Student: The target is a plasmid stabilization protein from Methanobacteriaceae. Its site spans strands and loops, mixing aromatic and charged side chains.

Target: MNYKLFEHDKAKKFFKKHEKNKKLLLRINKEYKNILKNPFNSAYKELNSVKCPKCHRARVGNYRIIFYISERKGFIEIIDIIPRKDDYKLF

Starting antibody Fv: VH: QVQLVQSGAEVKKPGASVKVSCKGSGYTFKDSEMHWVRQAPGQRLEWIGEIYIKYDITKYNQKFKGRVTLTVDISASTAYMELSSLRSEDTAVYYCARVHLYSDEEIWGQGTLVTVSS VL: DVVMTQSPLSLPVTPGEPASISCRSSQSLLRKTGSHELNWYLQKPGQSPQLLIYGASNRFSGVPDRFSGSGSGTDFTLKISRVEAEDVGVYYCMQSTYSPPTFGQGTKVEIK

In silico complex, binder last:
């Protein structure tokens, strides 16, 4: 199934904040493509967070991509990109 | 404090339309889905449709597609459900429910009785 | 549409005793991520539905621990370990793995 990708403003802000680190942004974009190709990869573990119990994470270096999969509606939302060890807090 | 307050009861004739409002209070209204569900007297709950407010993604139960329109006014934190070509079988309590897409938040409105009679 | 079938439809209980409600779906509710989009709701007399259990087994915030959900695939159960007078009402299961989301017939729990 082909999923539509949406980006939350938090993820867009990450790209703007790191716009000069082209190597990092290319790695993040590559992982976006991997997520779209196989969002159900077992490496994308559920986030252990009360505020986002249905979210998944993908690791890219010192960062985690936080995303949500709507199987029924056919989309993936990239919610945020955060440092690896931070407690995740929605909003 | 988060609440959903729905518009008042309506009495309509067959063939008319009804528009029920659902006003939220508190926060990130746009990061949620608004669902609409109805319950005819003595019957089970029936899902009508949903709108993911931020991206304007609307899904309808095919049973109602063509007669139902879901909209939002983000600046007023208000969602609307309009049901046209009313029939007596549409007599029900109509609920809105706000569901945060990726958390366990879920809030229901108080319900709006719509009565369709000749 | 996925048909949700509850059993029993009427459940008279004595306060302090356990209660169990079954919900069966016409097809598996298993998501590709390994979870189930199955919720349990309580509708008390004259009130809106309130969420009790989401994802088949997760208690919603503020729900007493006497409520528990279990099951997988097509067979799901809501258990109340010790029924209290405030637990009366109609219990619904709902699946949202597939469009449209669909509800069971309801199980009316009442004090006998």
């Amino acid at each position: 199934m082909n999923y539509k990708l949406f980006e939350h403003d938090k993820a867009k802000k990450f790209f703007k904040k790191h716009e000069k680190n082209k190597k990092l942004l290319l790695r993040i974009n590559k992982e976006y493509k991997n997520i779209l190709k196989n969002p159900f990869n077992s490496a994308y573990k559920e986030l252990n967070s009360v505020k986002c119990p249905k979210c998944h994470r993908a690791r890219v270096g010192n960062y985690r991509i936080i995303f949500y999969i709507s199987e029924r509606k056919g989309f993936i939302e990239i919610i945020d990109i955060i440092p690896r060890k931070d407690d995740y807090k929605l909003f | 404090q988060v609440q959903l307050v729905q518009s008042g009861a309506e009495v309509k004739k067959p063939g008319a339309s009804v528009k029920v409002s659902c006003k939220g209070s508190g926060y990130t209204f746009k990061d949620s889905e608004m669902h609409w569900v109805r319950q005819a007297p003595g019957q089970r709950l029936e899902w009508i449709g949903e709108i993911y407010i931020k991206y304007d993604i609307t899904k309808y139960n095919q049973k109602f597609k063509g007669r139902v329109t879901l909209t939002v006014d983000i600046s007023a934190s208000t969602a609307y459900m309009e049901l046209s070509s009313l029939r007596s079988e549409d007599t029900a309590v109509y609920y809105c429910a706000r569901v945060h897409l990726y958390s366990d938040e879920e809030i229901w409105g108080q319900g709006t009785l719509v009565t369709v009679s000749s | 549409d996925v048909v949700m079938t509850q059993s029993p439809l009427s459940l008279p209980v004595t306060p302090g005793e356990p209660a169990s409600i079954s919900c069966r779906s016409s097809q598996s509710l298993l998501r590709k991520t390994g979870s189930h989009e199955l919720n349990w709701y309580l509708q008390k007399p004259g009130q809106s539905p309130q969420l009790l259990i989401y994802g088949a087994s997760n208690r919603f915030s503020g729900v007493p621990d006497r409520f528990s959900g279990s099951g997988s695939g097509t067979d799901f159960t809501l258990k109340i370990s010790r029924v209290e007078a405030e637990d009366v009402g109609v219990y619904y299961c709902m699946q949202s793995t597939y469009s449209p989301p669909t509800f069971g017939q309801g199980t009316k729990v009442e004090i006998k």

Tutor: Every structure and binding outcome here is computed, not measured. Numbering is sequential along each chain. Binder residues are marked heavy or light; unmarked ones are the target's. Each candidate modifies the baseline, the best design so far.

Student: What about heavy p.Asp31Val, heavy p.Ser103Lys and light p.Arg31Ala? Both heavy residues graze the target; light Arg31 packs against and salt-bridges Glu71.

Tutor: Predicted affinity decreases. No reliable pose emerges, so the cause is unclear.

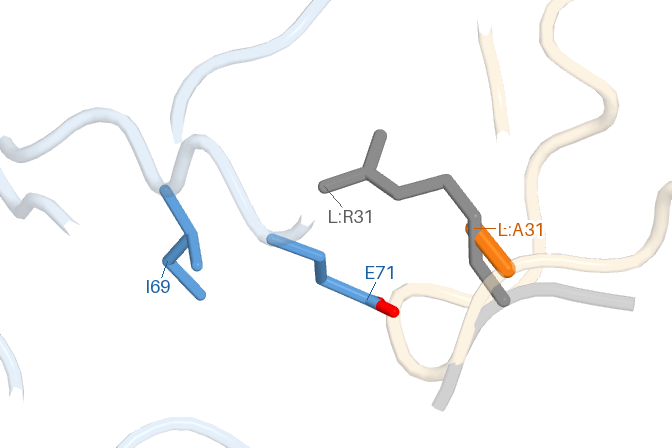
Light p.Arg31Ala near Ile69 and Glu71, with the old side chain gray, the new orange and target residues blue. These views use one predicted model apiece and draw its polar contacts as dashes; the text goes by what most predictions agree on, which may be fewer bonds.

Student: And heavy p.His35Glu with light p.Thr33Asn? The histidine brushes Arg72; the threonine rests on Phe40 and His56.

Tutor: The modelled interface deteriorates. The pose is uncertain, but the more polar asparagine may suit those rings poorly.

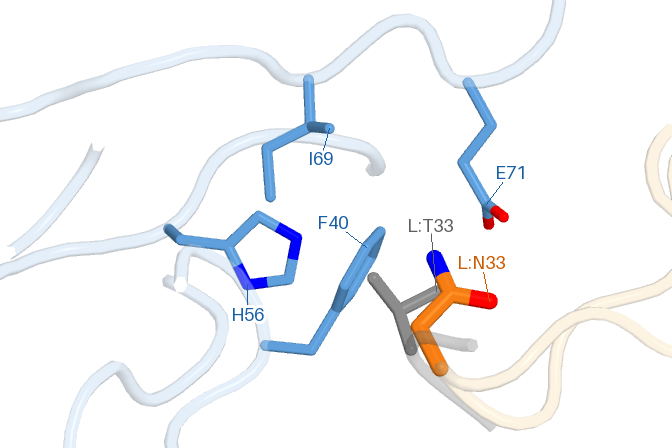
Light p.Thr33Asn near Phe40 and His56.

Student: Light p.Arg31Asn and p.Ser99Arg, where the originals contact Glu71 and Arg72 respectively?

Tutor: They are predicted to weaken binding. Without a dependable pose, repulsion from Arg72 is only a guess.

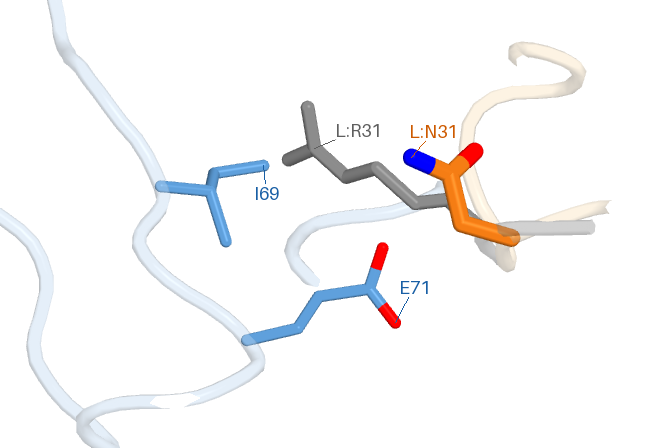
Light p.Arg31Asn beside Ile69 and Glu71.

Student: Heavy p.Glu33Asp, p.Tyr52Phe and p.Asp104Glu? The glutamate pairs with Lys73, the tyrosine touches Phe75 and hydrogen-bonds Glu77, and the aspartate grazes Val50.

Tutor: Predicted affinity is about level, so the baseline stays. The Lys73 and Phe75 contacts survive. New salt bridges, heavy Glu104 to Lys54 and heavy Lys54 to Glu77, may offset lost hydrogen bonds.

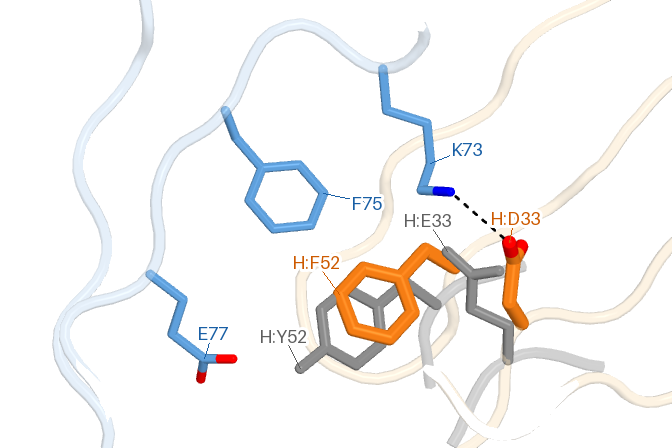
Heavy p.Tyr52Phe and p.Glu33Asp with Lys73, Phe75 and Glu77.

Student: Heavy p.Tyr55Met with light p.Ser99Asp? The tyrosine lies against Phe6 and hydrogen-bonds Glu77 and Glu7's backbone; the serine meets Arg72.

Tutor: This candidate comes out behind in the prediction. Its placement is unresolved, though methionine cannot supply the tyrosine's hydroxyl bonds.

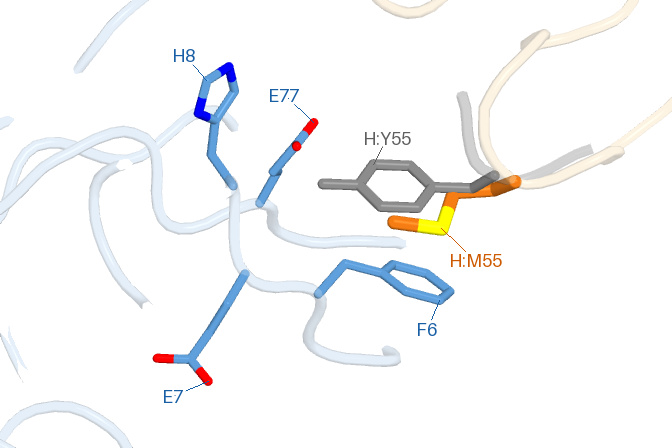
Heavy p.Tyr55Met near Phe6, Glu7 and Glu77.

Student: Heavy p.Glu50Gln with light p.Arg31His and p.Pro101Tyr? The glutamate salt-bridges Arg72 and Lys73, the arginine pairs with Glu71, and the proline touches Arg72.

Tutor: Predicted binding weakens. No pose is trustworthy, but neutralizing the partner of two positive residues could be costly.

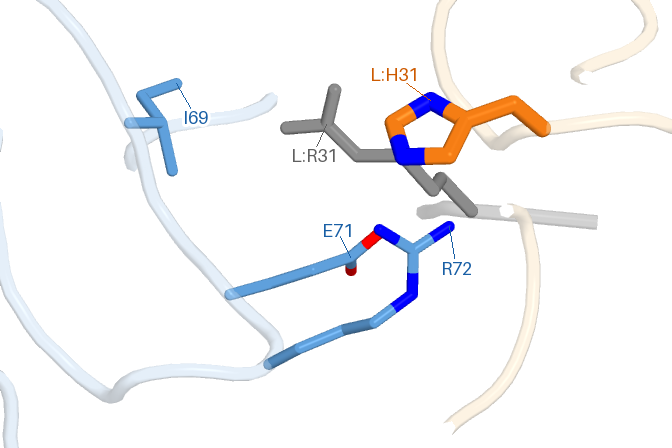
Light p.Arg31His near Glu71 and Arg72.

Student: Heavy p.Leu101Tyr with light p.Ser99Arg? The leucine sits against Tyr68 and Phe75, the serine against Arg72.

Tutor: Predicted affinity decreases sharply. Crowding and charge repulsion are plausible, with no settled structure to confirm either.

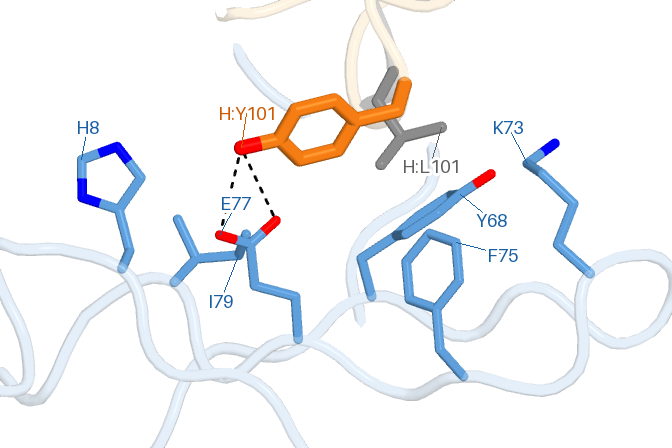
Heavy p.Leu101Tyr near Tyr68 and Phe75.

Student: Heavy p.Leu101Pro and p.Tyr102Trp? Beside that same leucine, the tyrosine contacts Cys52, Cys55, Tyr68, Glu77, Ile79, Leu90 and Phe91.

Tutor: The modelled interface improves greatly, and both replacements enter the baseline. The proline's backbone hydrogen-bonds Tyr68. Tryptophan covers both cysteines, Tyr68 and Ile79 and hydrogen-bonds Glu77. Its broad ring may suit this hydrophobic patch while proline steadies the loop, but their contributions cannot be separated.

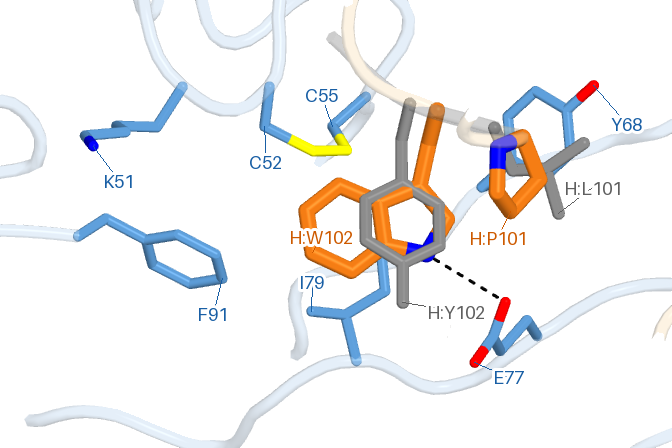
Heavy p.Tyr102Trp and p.Leu101Pro with Cys52, Cys55, Tyr68 and Glu77.

Student: Heavy p.Tyr52Arg, heavy p.Pro101Gln and light p.Pro101Gln? The tyrosine contacts Phe75 and Glu77; the prolines meet Tyr68 and Arg72 respectively.

Tutor: They come out far behind in the prediction. Arginine salt-bridges Glu77, but heavy Gln101 only skims Tyr68, and heavy Tyr55 and heavy Ile57 lose contacts. The fit probably loosens.

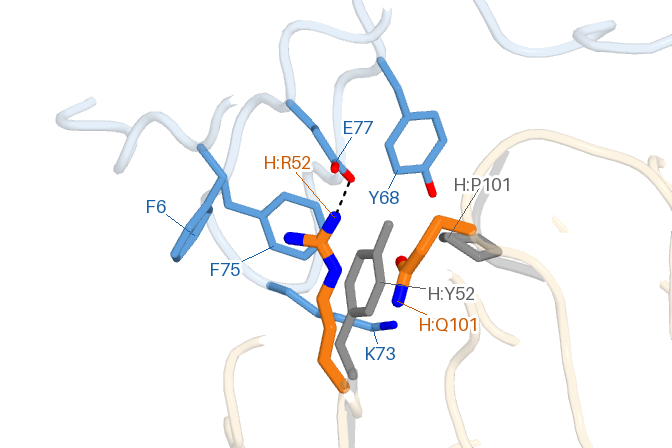
Heavy p.Tyr52Arg and p.Pro101Gln with Tyr68, Phe75 and Glu77.

Student: Heavy p.Tyr55Leu and p.Pro101Gln? The tyrosine bonds to Glu77 and the backbones of Glu7 and His8, the proline to Tyr68.

Tutor: Binding is predicted to weaken greatly. The geometry is uncertain, though leucine's side chain cannot form those hydrogen bonds.

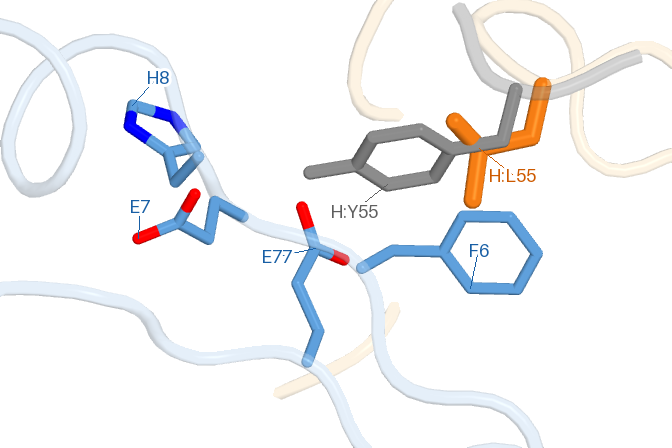
Heavy p.Tyr55Leu near Glu7, His8 and Glu77.

Student: Light p.Arg31Pro, p.Thr33Arg and p.Thr97Glu? The arginine engages Ile69 and Glu71, light Thr33 touches Phe40 and His56, and light Thr97 grazes Arg72.

Tutor: The modelled interface deteriorates badly. The new arginine reaches the backbones of Asn41 and Tyr44, but proline makes no lasting contact and glutamate approaches Glu71, probably repelling it.

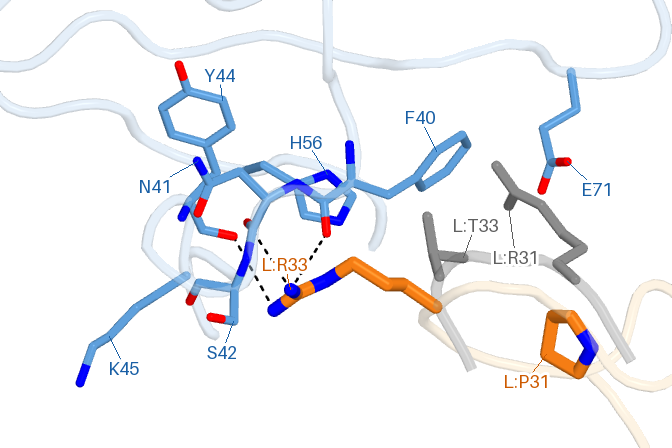
Light p.Thr33Arg and p.Arg31Pro with Phe40, Asn41, Tyr44 and Glu71.

Student: Heavy p.Lys54Gln with light p.Arg31Lys and p.Tyr98His? The old lysine brushes His8, Asp9 and Glu77, the arginine salt-bridges Glu71, and the tyrosine skims Arg72.

Tutor: Predicted affinity increases, and all three carry forward. Light Lys31 packs against Glu71 without a salt bridge; the other two remain peripheral. The gain may be indirect, as light Thr33 adds a hydrogen bond to Glu71 and heavy Pro101 settles against Tyr68.

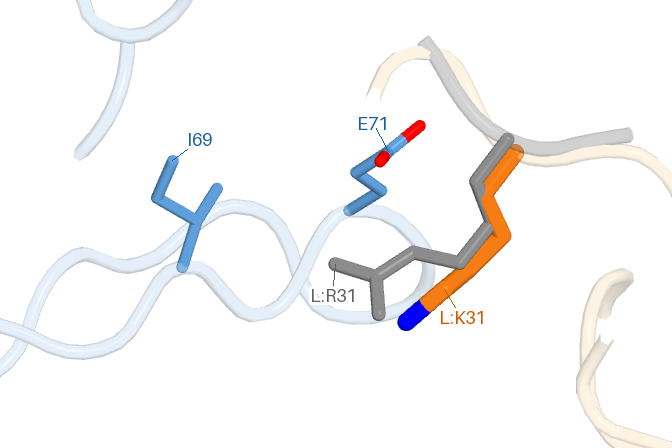
Light p.Arg31Lys beside Ile69 and Glu71.

Student: Heavy p.His35Gln and p.Tyr55Asn with light p.Thr33Ala? The histidine grazes Arg72, the tyrosine bonds to Glu7, His8 and Glu77, and the threonine contacts Phe40, His56 and Glu71.

Tutor: This is predicted to weaken binding. Glutamine still grazes Arg72, but asparagine loses Glu7 and His8, and alanine loses His56. The smaller side chains probably lack reach.

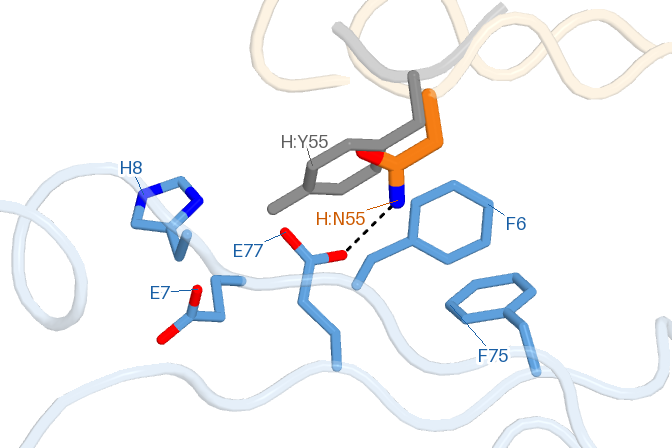
Heavy p.Tyr55Asn near Phe6, Glu7, His8 and Glu77.

Student: Heavy p.Asp104Ala with light p.Lys31Leu and p.Ser99Asp? Heavy Asp104 has no stable contact, the lysine touches Glu71, and the serine Arg72.

Tutor: This candidate comes out ahead in the prediction and becomes the baseline. Alanine brushes Pro53, leucine keeps the Glu71 packing, and light Asp99 salt-bridges Arg72. That pairing may help, and was perhaps masked earlier by the loss of heavy Tyr55.

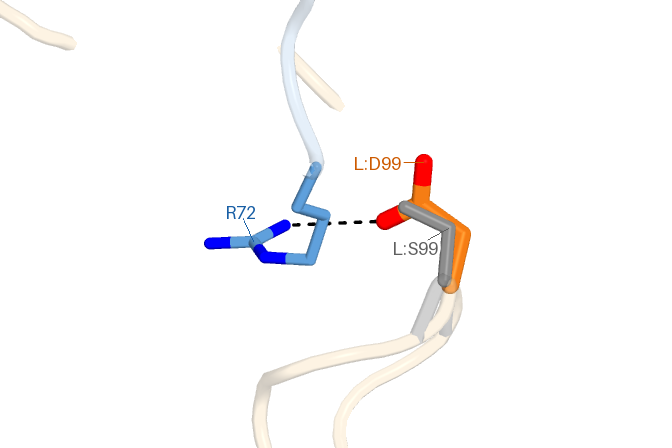
Light p.Ser99Asp beside Arg72.

Student: Heavy p.Glu50Trp and p.Ile57Asp? The glutamate pairs with Arg72 and Lys73; the isoleucine rests on Phe6 and Phe75.

Tutor: Predicted affinity decreases steeply. Tryptophan only packs against Lys73, and aspartate pairs with Lys4 but leaves Phe75. The lost salt bridges and hydrophobic contact likely outweigh that gain.

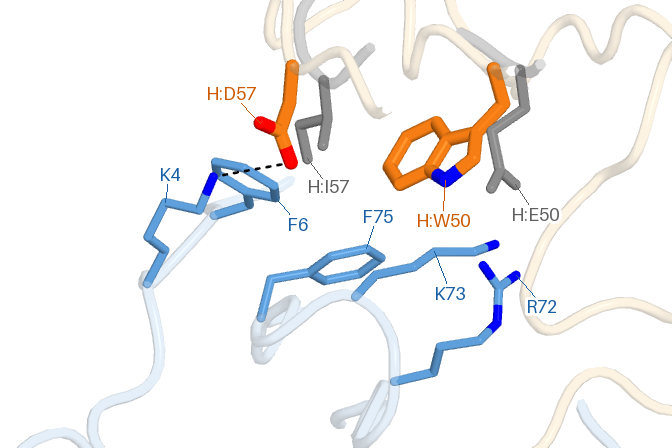
Heavy p.Glu50Trp and p.Ile57Asp with Lys4, Arg72, Lys73 and Phe75.

Student: Light p.Leu31His, p.Thr33Gly and p.Tyr54Gly? The leucine touches Glu71, the threonine Phe40, His56 and Glu71, and the framework tyrosine skims Pro53 and Lys54.

Tutor: The modelled interface deteriorates. Histidine hydrogen-bonds Glu71, but the glycines retain only light Gly33's backbone bond to it, suggesting that lost packing matters.

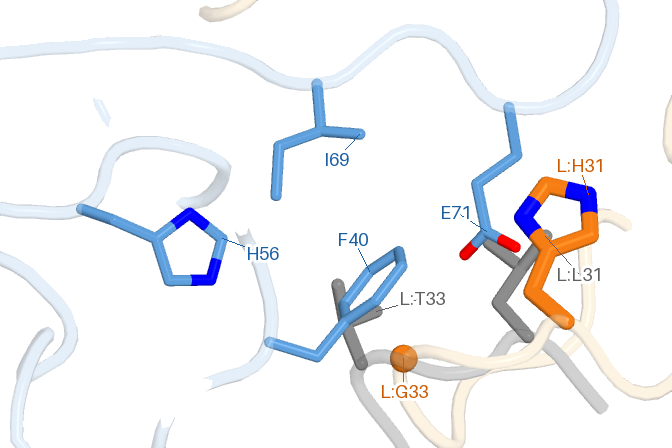
Light p.Thr33Gly and p.Leu31His with Phe40, His56 and Glu71.

Student: Heavy p.Tyr55Gly, p.Pro101Tyr and p.Trp102Glu? The originals cover the Phe6 region, Tyr68 and the cysteine patch respectively.

Tutor: They finish far behind in the prediction. The new tyrosine contacts Tyr68, Glu77 and Ile79, but glycine hardly reaches Phe6, and glutamate keeps only Cys52 and Ile79. Removing two aromatic anchors probably dominates.

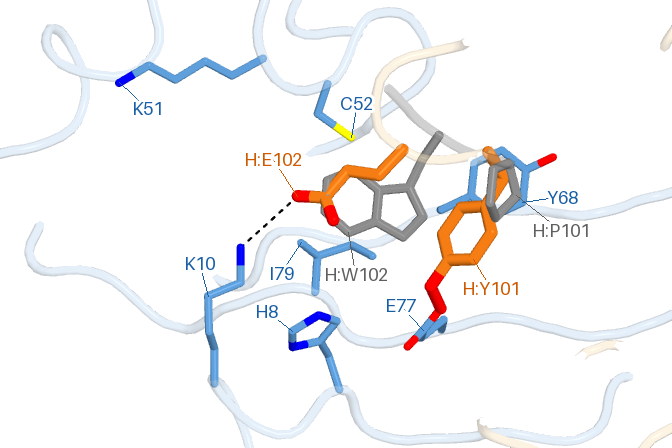
Heavy p.Trp102Glu and p.Pro101Tyr with Cys52, Tyr68, Glu77 and Ile79.

Student: Heavy p.Glu33Leu, p.Tyr52Phe and p.Trp102Tyr? The glutamate salt-bridges Lys73, and both aromatics hydrogen-bond Glu77.

Tutor: Predicted binding weakens greatly. Much of the packing persists, but those polar links vanish, suggesting that packing alone is insufficient.

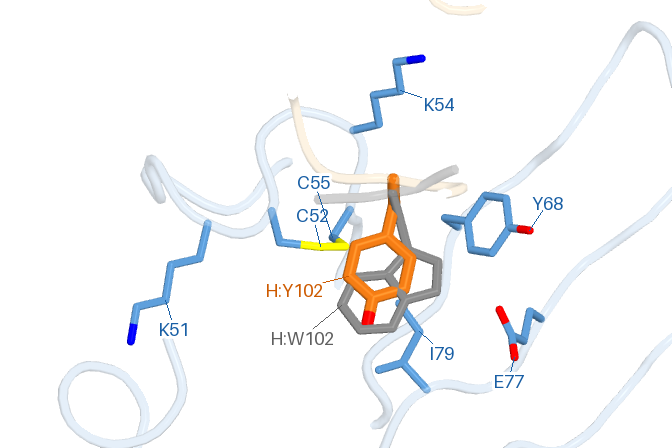
Heavy p.Trp102Tyr near Cys52, Cys55, Tyr68 and Glu77.

Student: Which design is best overall?

Tutor: The one carrying heavy p.Lys54Gln, p.Leu101Pro, p.Tyr102Trp and p.Asp104Ala, with light p.Arg31Leu, p.Tyr98His and p.Ser99Asp. It comes out far ahead of the start in the prediction, with a confidently modelled interface.

Final sequence: VH: QVQLVQSGAEVKKPGASVKVSCKGSGYTFKDSEMHWVRQAPGQRLEWIGEIYIQYDITKYNQKFKGRVTLTVDISASTAYMELSSLRSEDTAVYYCARVHPWSAEEIWGQGTLVTVSS VL: DVVMTQSPLSLPVTPGEPASISCRSSQSLLLKTGSHELNWYLQKPGQSPQLLIYGASNRFSGVPDRFSGSGSGTDFTLKISRVEAEDVGVYYCMQSTHDPPTFGQGTKVEIK

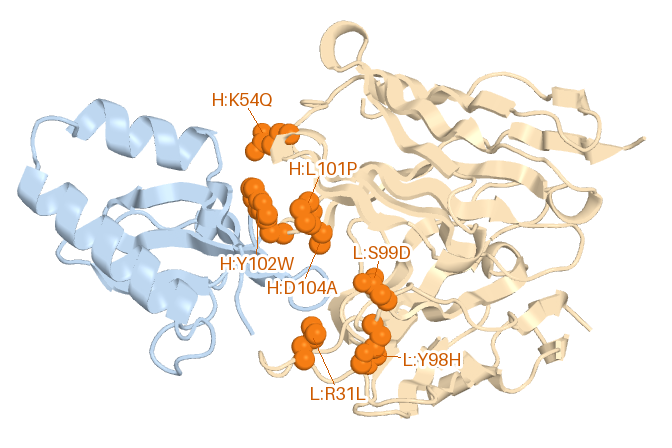
The final complex, with the target pale blue, the binder pale orange and side chains that differ from the start as orange spheres.

Student: What does this target want from a binder?

Tutor: Replacements come in groups, so individual roles are inferred. The predictions favor aromatics that both pack and hydrogen-bond Glu77: heavy Trp102 on the cysteine patch, heavy Tyr55 by Phe6, and heavy Tyr52 on Phe75, though phenylalanine there is tolerated in one combination. Heavy Pro101 and heavy Ile57 add nonpolar contact with neighboring rings.

They also favor acids facing Arg72 and Lys73, at heavy 33, heavy 50 and light 99. Light 31 appears to need packing against Glu71 but no positive charge, and light Thr33 suits Phe40 and His56. They disfavor neutralizing those acids, shrinking the aromatic anchors or light Thr33, putting glutamine or tyrosine at heavy 101, and placing like charges beside Glu71 or Arg72.